Side-chain swaps in a minibinder against a RimI-like acetylase

A tryptophan, its broad indole ring projecting from a strand, was the most distinctive residue of the site on this target, the ribosomal protein S18 acetylase RimI-like enzyme from Bacillales. The starting design was an 83-residue helical minibinder whose C-terminal tail lay against that ring.

Target sequence: MNVKRTLDYVTVAKLNKRVHDQHEQMHPYIFKPYNYDEVKSTFKQLMQNENFLFLLIENEQESIGYAWIEFKYYPENTFMKGYRAVQVHQISISEEEKGKGYGSKLMKEIEQLAQKRNVDVIELDYWYGNDDASKFYEKHGFRNCRDFMMKDLKADVD

Starting binder: PTLPEQMAWLKRQIRRMERELRKSPANPHYPSMKGLVRRAKKLYRELEANQGDPARAAELVAETRATVQIFFALLSGRRSNGN

Predicted starting complex, target first:
């Protein structure tokens, strides 16, 4: 297993298809069908930003998965303490390679980068109903901090 | 829309991005948003220089639009397709 920083937006766009299709299947009224050209262009622009870090995990000659992370700072305000965070925007492993420790290796690399930068937390969210994600994050020591809830008010929403 | 119409829209969006960035110094994405403003402005200048090349201009329009969209997603707190 090898984890490296990447600027290969073509490979990341291809790897994104799996997680995008899963989200669309679970939440079809929220997510659009996958569009490779649009996704590729978006990752190209994201990777031009020095504050975004993309990690690629590979076995010998094949790209298996990726992560997109961001270093953030929350200033203190009237109600909340300030803190520093790493946000995991996306983490994805190909279905054929799940259960082989690739996701855990990638998460451990993110944890090491976060510790090196002296951040206070690693934070993320995931879509409701994604039991594999929930189990994976609990295994890696994440705790739930709040719920995000929606009530649909449109009578004609299909 | 015509290329001049798309460029006018993009220019308006970049001006809007600059205004929103100035209003948002406490946004936790501020460093990322600042980088997106710089990127969008760079792409727009390249678009101005390449108006006579239809394929290159179309590519630059698409890249600039993607950059604008990422900025406003961060500003609103709307996540990408996530985990």
């Amino acid at each position: 297993m090898n984890v490296k920083r990447t600027l290969d937006y073509v490979t990341v766009a291809k790897l994104n298809k799996r997680v995008h299709d899963q989200h669309e299947q679970m939440h079809p009224y929220i997510f659009k069908p996958y569009n490779y050209d649009e996704v590729k262009s978006t990752f190209k622009q994201l990777m031009q930003n020095e504050n975004f870090l993309f990690l690629l995990i590979e076995n010998e000659q094949e790209s298996i998965g990726y992560a997109w992370i961001e270093f953030k700072y929350y200033p203190e305000n009237t109600f909340m303490k300030g803190y520093r965070a790493v946000q995991v925007h996306q983490i994805s492993i190909s279905e054929e390679e799940k259960g082989k420790g690739y996701g855990s290796k990638l998460m451990k690399e993110i944890e090491q980068l976060a510790q090196k930068r002296n951040v206070d937390v690693i934070e993320l969210d995931y879509w409701y109903g994604n039991d594999d994600a929930s189990k994976f994050y609990e295994k890696h020591g994440f705790r739930n901090c709040r719920d995000f809830m929606m009530k649909d008010l449109k009578a004609d929403v299909d | 829309p015509t290329l001049p119409e798309q460029m006018a829209w993009l220019k308006r969006q970049i001006r809007r991005m600059e205004r929103e960035l100035r209003k948002s110094p406490a946004n936790p994405h501020y460093p990322s948003m600042k980088g997106l403003v710089r990127r969008a402005k760079k792409l727009y200048r390249e678009l101005e220089a390449n108006q006579g090349d239809p394929a290159r201009a179309a590519e630059l329009v698409a890249e600039t639009r993607a950059t604008v969209q990422i900025f406003f997603a961060l500003l609103s707190g709307r996540r990408s397709n996530g985990n």

All structures, and every verdict on whether a swap strengthened, weakened or preserved binding, were computed rather than measured. Each candidate carried one swap and was compared with the parent sequence, meaning the best design up to that point.

1. The predicted interaction with the target was essentially unaffected in the R38H variant. Arg38, on the binder's second helix, had only grazed the target's Glu50, and the shorter histidine made no lasting contact. Opposite charges near each other can look important, but this pair apparently contributed little. The parent sequence kept Arg38.

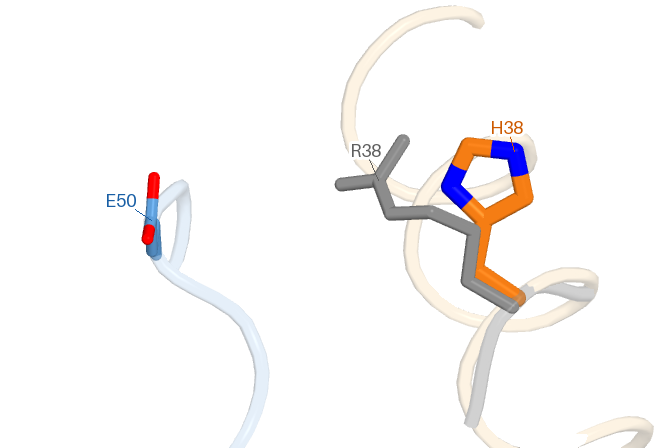
Close-up of R38H beside target Glu50, with the old side chain in gray, the new one in orange and the target's residue in blue. Each close-up shows one of several predicted models, with close polar atoms joined by dashes; the description keeps to bonds found in a majority of the models.

2. Were the binder to take on H29Q, the predicted result would be a large loss of binding. His29, in a binder loop, had hydrogen-bonded to the target's Glu70 and rested against both Glu70 and Lys72. With glutamine, the binder could not be placed reliably, so there were no new contacts to read. Glutamine can also donate hydrogen bonds, which suggested that the shape of the histidine ring mattered as well as its polarity. His29 stayed.

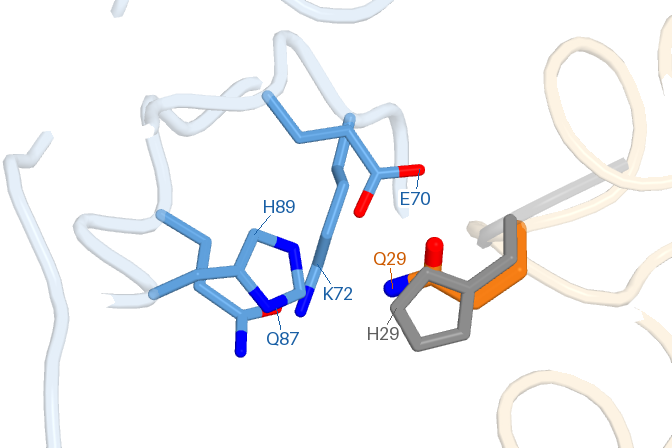
Close-up of H29Q, laid onto the parent's pose, with target Glu70, Lys72, Gln87 and His89.

3. The binder with N83M roughly matched the parent sequence in predicted binding. Asn83, at the tip of the tail, had hydrogen-bonded to the target's Tyr137 and to the backbone of its Val88, Ile91 and Asp125, among other contacts. Methionine instead lay against target His89, Gln90 and Ile91, and binder Asn81 lost its hydrogen bond to target His20. Nonpolar packing may have offset the missing polar network. The swap was not carried forward.

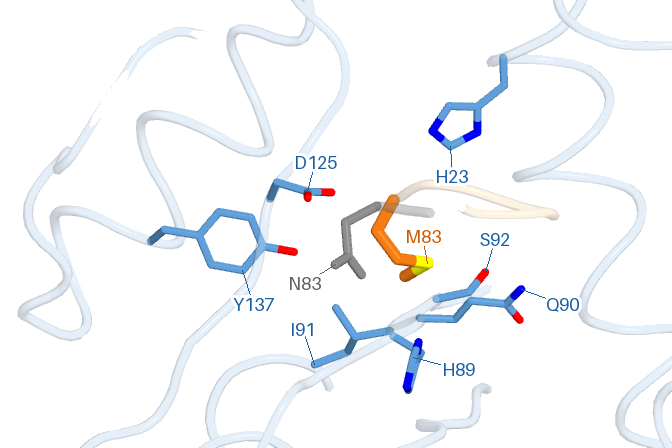
Close-up of N83M among target residues including His89, Gln90, Ile91, Asp125 and Tyr137.

4. When N81G was introduced into the parent sequence, predicted binding improved. In the tail, Asn81 had hydrogen-bonded to the target's His20 and Gln90, reached its His23 and Trp127 through backbone hydrogen bonds, and leaned on its Phe31. Glycine merely brushed His23, Phe31 and Trp127, so the contacts did not explain the gain. One possibility was that glycine, which allows backbone angles unfavorable to other residues, let the tail settle with less strain. Gly81 entered the parent sequence.

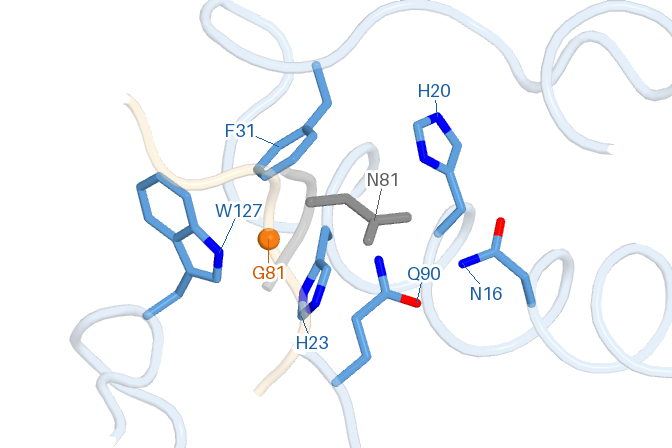
Close-up of N81G with target His20, His23, Phe31, Gln90 and Trp127.

5. Modeling suggested that, upon E63D, the binder gained affinity for the target. Glu63, on the third helix, had lain against the target's Lys44 and Gln45 and formed a salt bridge with the lysine. Aspartate, one methylene shorter, preserved all of this and added a hydrogen bond to Gln45. Nearby, binder Glu59 gained a salt bridge to target Lys44, while binder Ala66 and Ile70 met target Ser41 and Gln45, respectively. The shorter acid probably let the two helices fit more closely. Asp63 was carried forward.

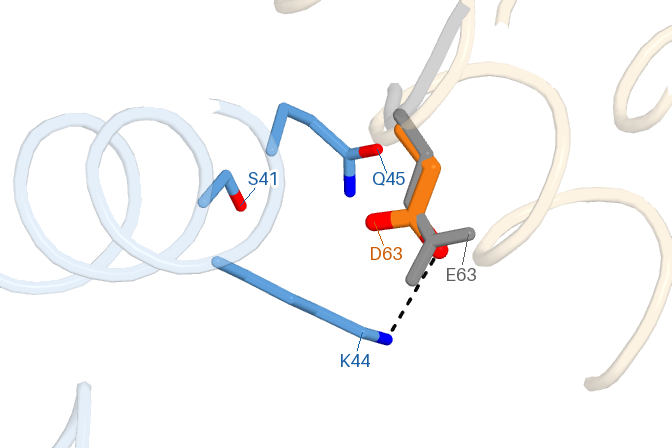
Close-up of E63D with target Ser41, Lys44 and Gln45.

6. Once I70L was introduced, the design was predicted to become a much weaker binder. Ile70, on the third helix, had nestled against the target's Thr42, Gln45 and Leu46. Leucine reached Thr42 and Leu46 but no longer Gln45. The two side chains have the same atoms and branch at different carbons, so this patch seemed to select for shape, although the change in contacts was modest for so large an effect. Ile70 was retained.

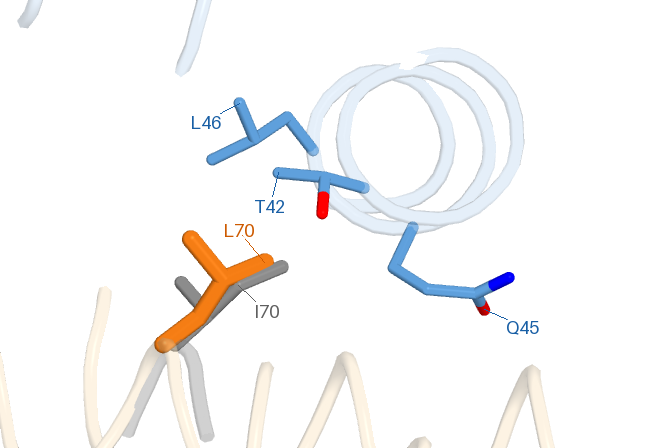
Close-up of I70L with target Thr42, Gln45 and Leu46.

7. The modeled interaction between the target and the L74Y variant suffered badly. Leu74, a turn further along the third helix, had made only glancing contact with the target's Phe52 and Glu70. Tyrosine pressed against target Phe52 and His89 and hydrogen-bonded to the latter, while binder Asn83 gained a backbone hydrogen bond with target Asp125. These added contacts did not account for the decline; perhaps fitting in a large ring with a polar hydroxyl cost more than it returned. Leu74 stayed.

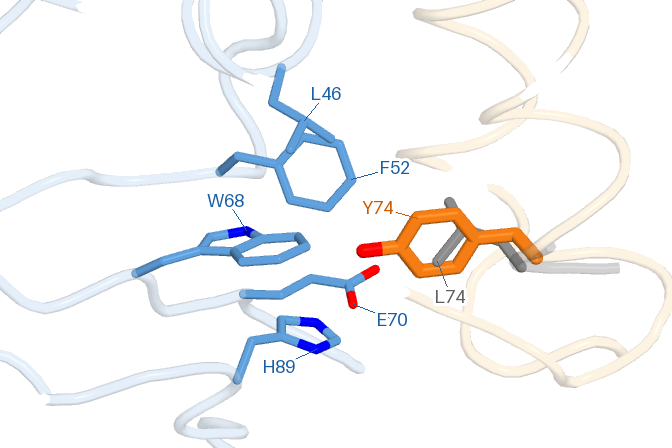
Close-up of L74Y with target Leu46, Phe52, Trp68, Glu70 and His89.

8. Were the binder to take on G82W, little change in binding would be expected. Gly82 in the tail had skimmed the target's His23, His89, Gln90 and Trp127. Tryptophan settled against target Trp68 and Gln90, and its backbone hydrogen-bonded to Gln90. Next door, binder Asn83 gained contact with target His89 but lost its hydrogen bonds to the backbone of Ile91 and Trp127 and its packing against Tyr126. Gains and losses plausibly canceled, and the parent sequence kept glycine.

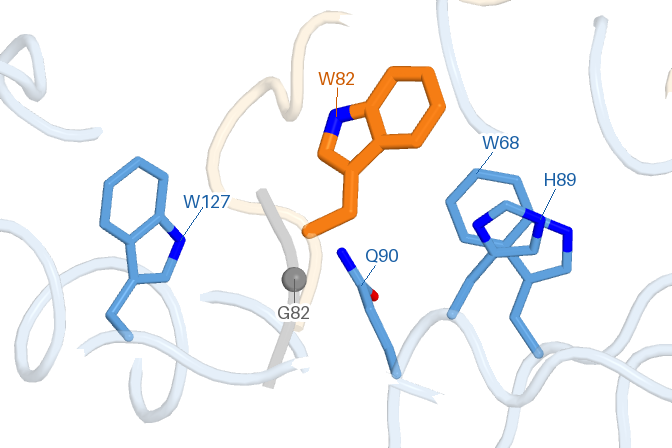
Close-up of G82W with target Trp68, His89, Gln90 and Trp127.

9. The candidate with G35L was computed to bind about as well as the parent sequence. Gly35, on the second helix, had scarcely reached the target's Asn49, whereas leucine lay across Asn49 and Glu50. These polar loop residues probably offered a hydrophobic side chain little reward for covering them. The swap was left behind.

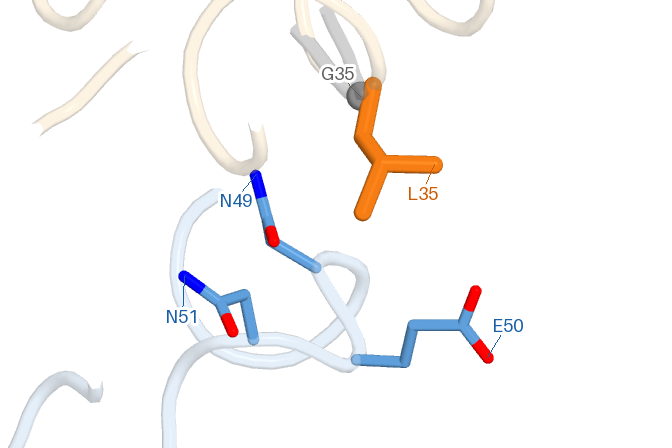
Close-up of G35L with target Asn49, Glu50 and Asn51.

10. When D63L was introduced into the parent sequence, predicted binding declined steeply. Asp63 had tied the third helix to the target through a salt bridge with Lys44 and a hydrogen bond with Gln45. The leucine candidate yielded no trustworthy bound arrangement. Leucine resembles aspartate in outline but can make neither interaction, a likely reason for the loss. Asp63 remained.

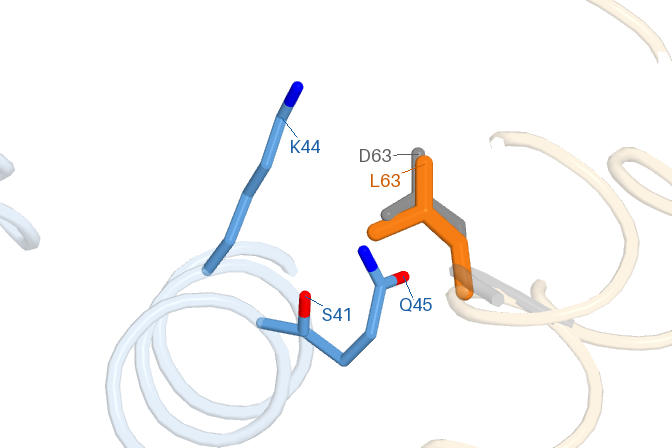
Close-up of D63L with target Ser41, Lys44 and Gln45.

11. Modeling suggested that, upon A26I, the binder lost affinity for the target. Ala26, in the loop before the second helix, had lightly touched the target's Pro75, and isoleucine made fuller contact with it. That contact gave no reason for a loss, though a bulky, beta-branched residue might have disturbed the loop that also carried binder Pro28 and His29. Alanine was kept.

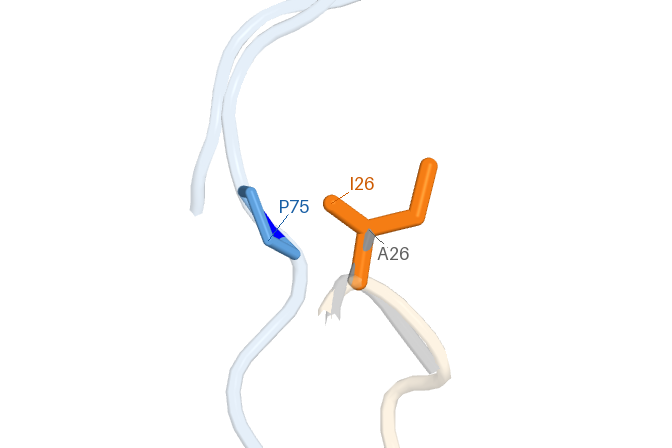
Close-up of A26I with target Pro75.

12. Once D63N was introduced, the candidate became a far weaker binder in the predictions. Asparagine preserved aspartate's hydrogen bond and packing with the target's Gln45 and added a hydrogen bond to its Ser41, but no longer engaged its Lys44. Binder Ala66 and Ile70 came away from target Ser41 and Gln45, respectively, although binder Ser80 gained contact with target Trp68. Because asparagine is nearly the size of aspartate but neutral, this pointed to negative charge as the key property, in keeping with the glutamate and leucine results. Asp63 again stayed.

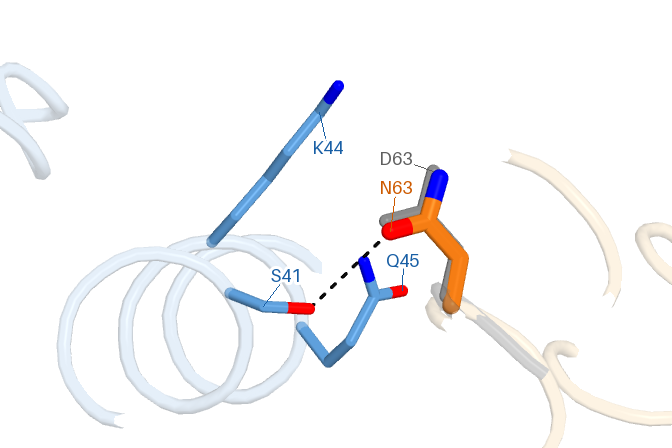
Close-up of D63N with target Ser41, Lys44 and Gln45.

13. The computed interaction between the target and the T67Q variant suffered greatly. Thr67, between Asp63 and Ile70 on the same face of the binder's third helix, had hydrogen-bonded to the target's Gln45. With glutamine, the binder's placement was too uncertain to interpret. The longer side chain may simply not have fitted where the helices ran close together. Threonine was retained.

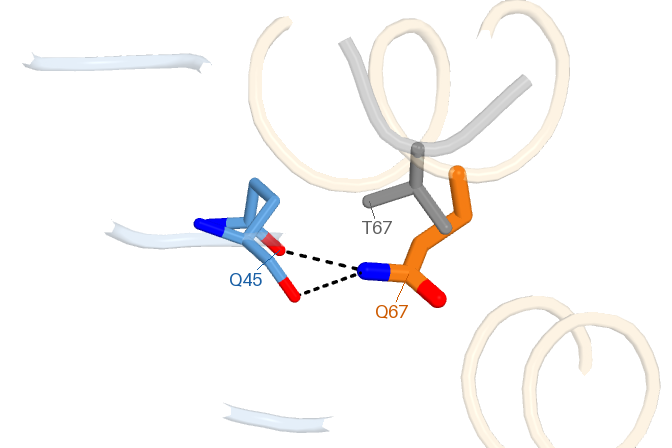
Close-up of T67Q with target Gln45.

14. Were the binder to take on R39Q, the expected result would be an improvement in binding. Arg39, on the second helix, had hydrogen-bonded to the target's Gln45 and rested on its Gln48. Glutamine gave up the Gln48 contact, still bonded to Gln45, and also reached that residue's backbone. Either the new hydrogen bond or the removal of a long, positively charged side chain could have been responsible. Gln39 joined the parent sequence.

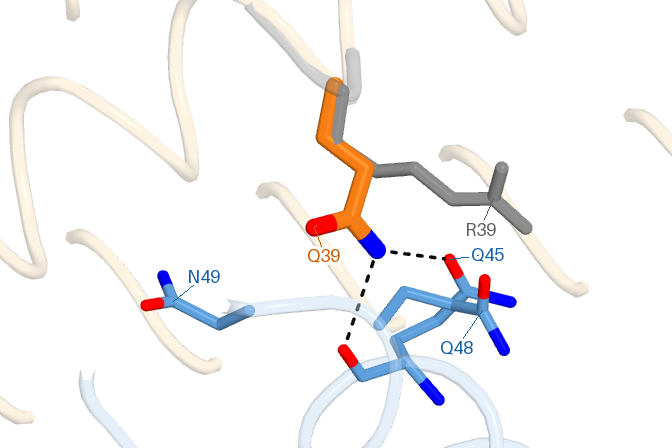
Close-up of R39Q with target Gln45, Gln48 and Asn49.

15. The binder with S80L was predicted to outbind the parent sequence. At this tail position, serine and leucine both lay against the target's Trp68. The partner was unchanged, but leucine offers an indole ring much more nonpolar surface than a small, polar serine does, which probably explained the gain. Leu80 was carried forward.

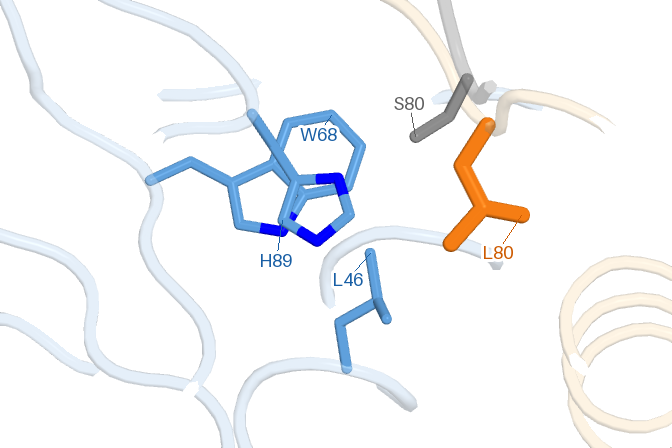
Close-up of S80L with target Leu46, Trp68 and His89.

16. When Q39S was introduced into the parent sequence, predicted binding held about steady. Gln39 had hydrogen-bonded to the backbone of the target's Gln45, whereas serine found no consistent partner, and binder Arg79 lost its packing against target Trp127. The glutamine's hydrogen bond therefore looked dispensable, suggesting that the earlier gain at this position owed more to removing arginine. The parent sequence kept Gln39.

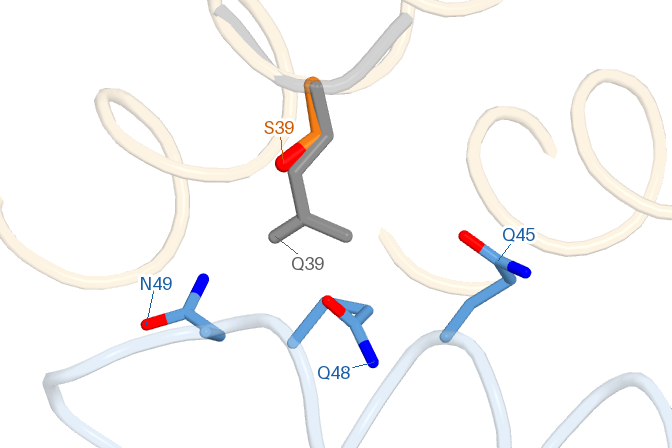
Close-up of Q39S with target Gln45, Gln48 and Asn49.

17. Modeling suggested that, upon S32N, the binder lost much of its affinity for the target. Ser32, on the second helix, had hydrogen-bonded to the target's Asn51 and Glu70, used its own backbone to bond to target Asn49, and sat against target Phe52. Asparagine still bonded to Glu70 and touched Asn51 and Phe52, but the hydrogen bonds to Asn49 and Asn51 were gone. The larger amide seemed to fit poorly in a niche suited to a hydroxyl. Ser32 stayed.

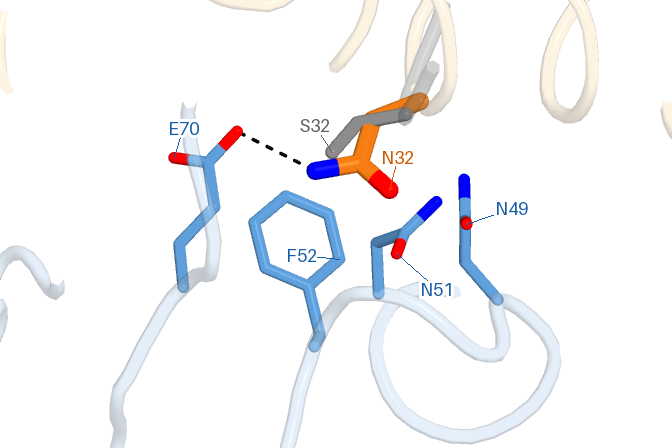
Close-up of S32N with target Asn49, Asn51, Phe52 and Glu70.

The best design overall combined R39Q, E63D, S80L and N81G. It was predicted to bind far better than the start, and its interface was modeled with confidence.

Final binder: PTLPEQMAWLKRQIRRMERELRKSPANPHYPSMKGLVRQAKKLYRELEANQGDPARAAELVADTRATVQIFFALLSGRRLGGN

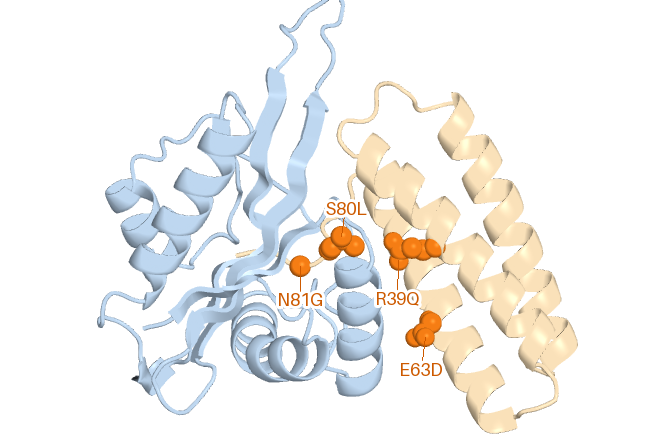
The whole final complex, with the target in pale blue, the binder in pale orange and the side chains that differ from the start as orange spheres.

Taken together, the predictions favored a closely fitted third helix against the target's Lys44, Gln45 and their neighbors. On the binder, that meant a short acid at 63, a compact hydrogen-bonding threonine at 67, isoleucine at 70, and leucine rather than tyrosine at 74. Around the target's Glu70, they favored the ring of binder His29 and the small hydroxyl side chain of binder Ser32. In the tail, they preferred a hydrophobic leucine at 80, against target Trp68, followed by glycine at 81. At binder position 39, a neutral polar residue served well, with glutamine preferred to arginine and serine about equal to glutamine.

Binder positions 35, 38, 82 and 83 tolerated the single swap tried at each, without benefit. The predictions argued against removing the charge at 63, lengthening the side chains at 32 or 67, exchanging the ring at 29 for an amide, moving the branch at 70, or adding bulk at 26 or 74, even where that bulk created new contacts.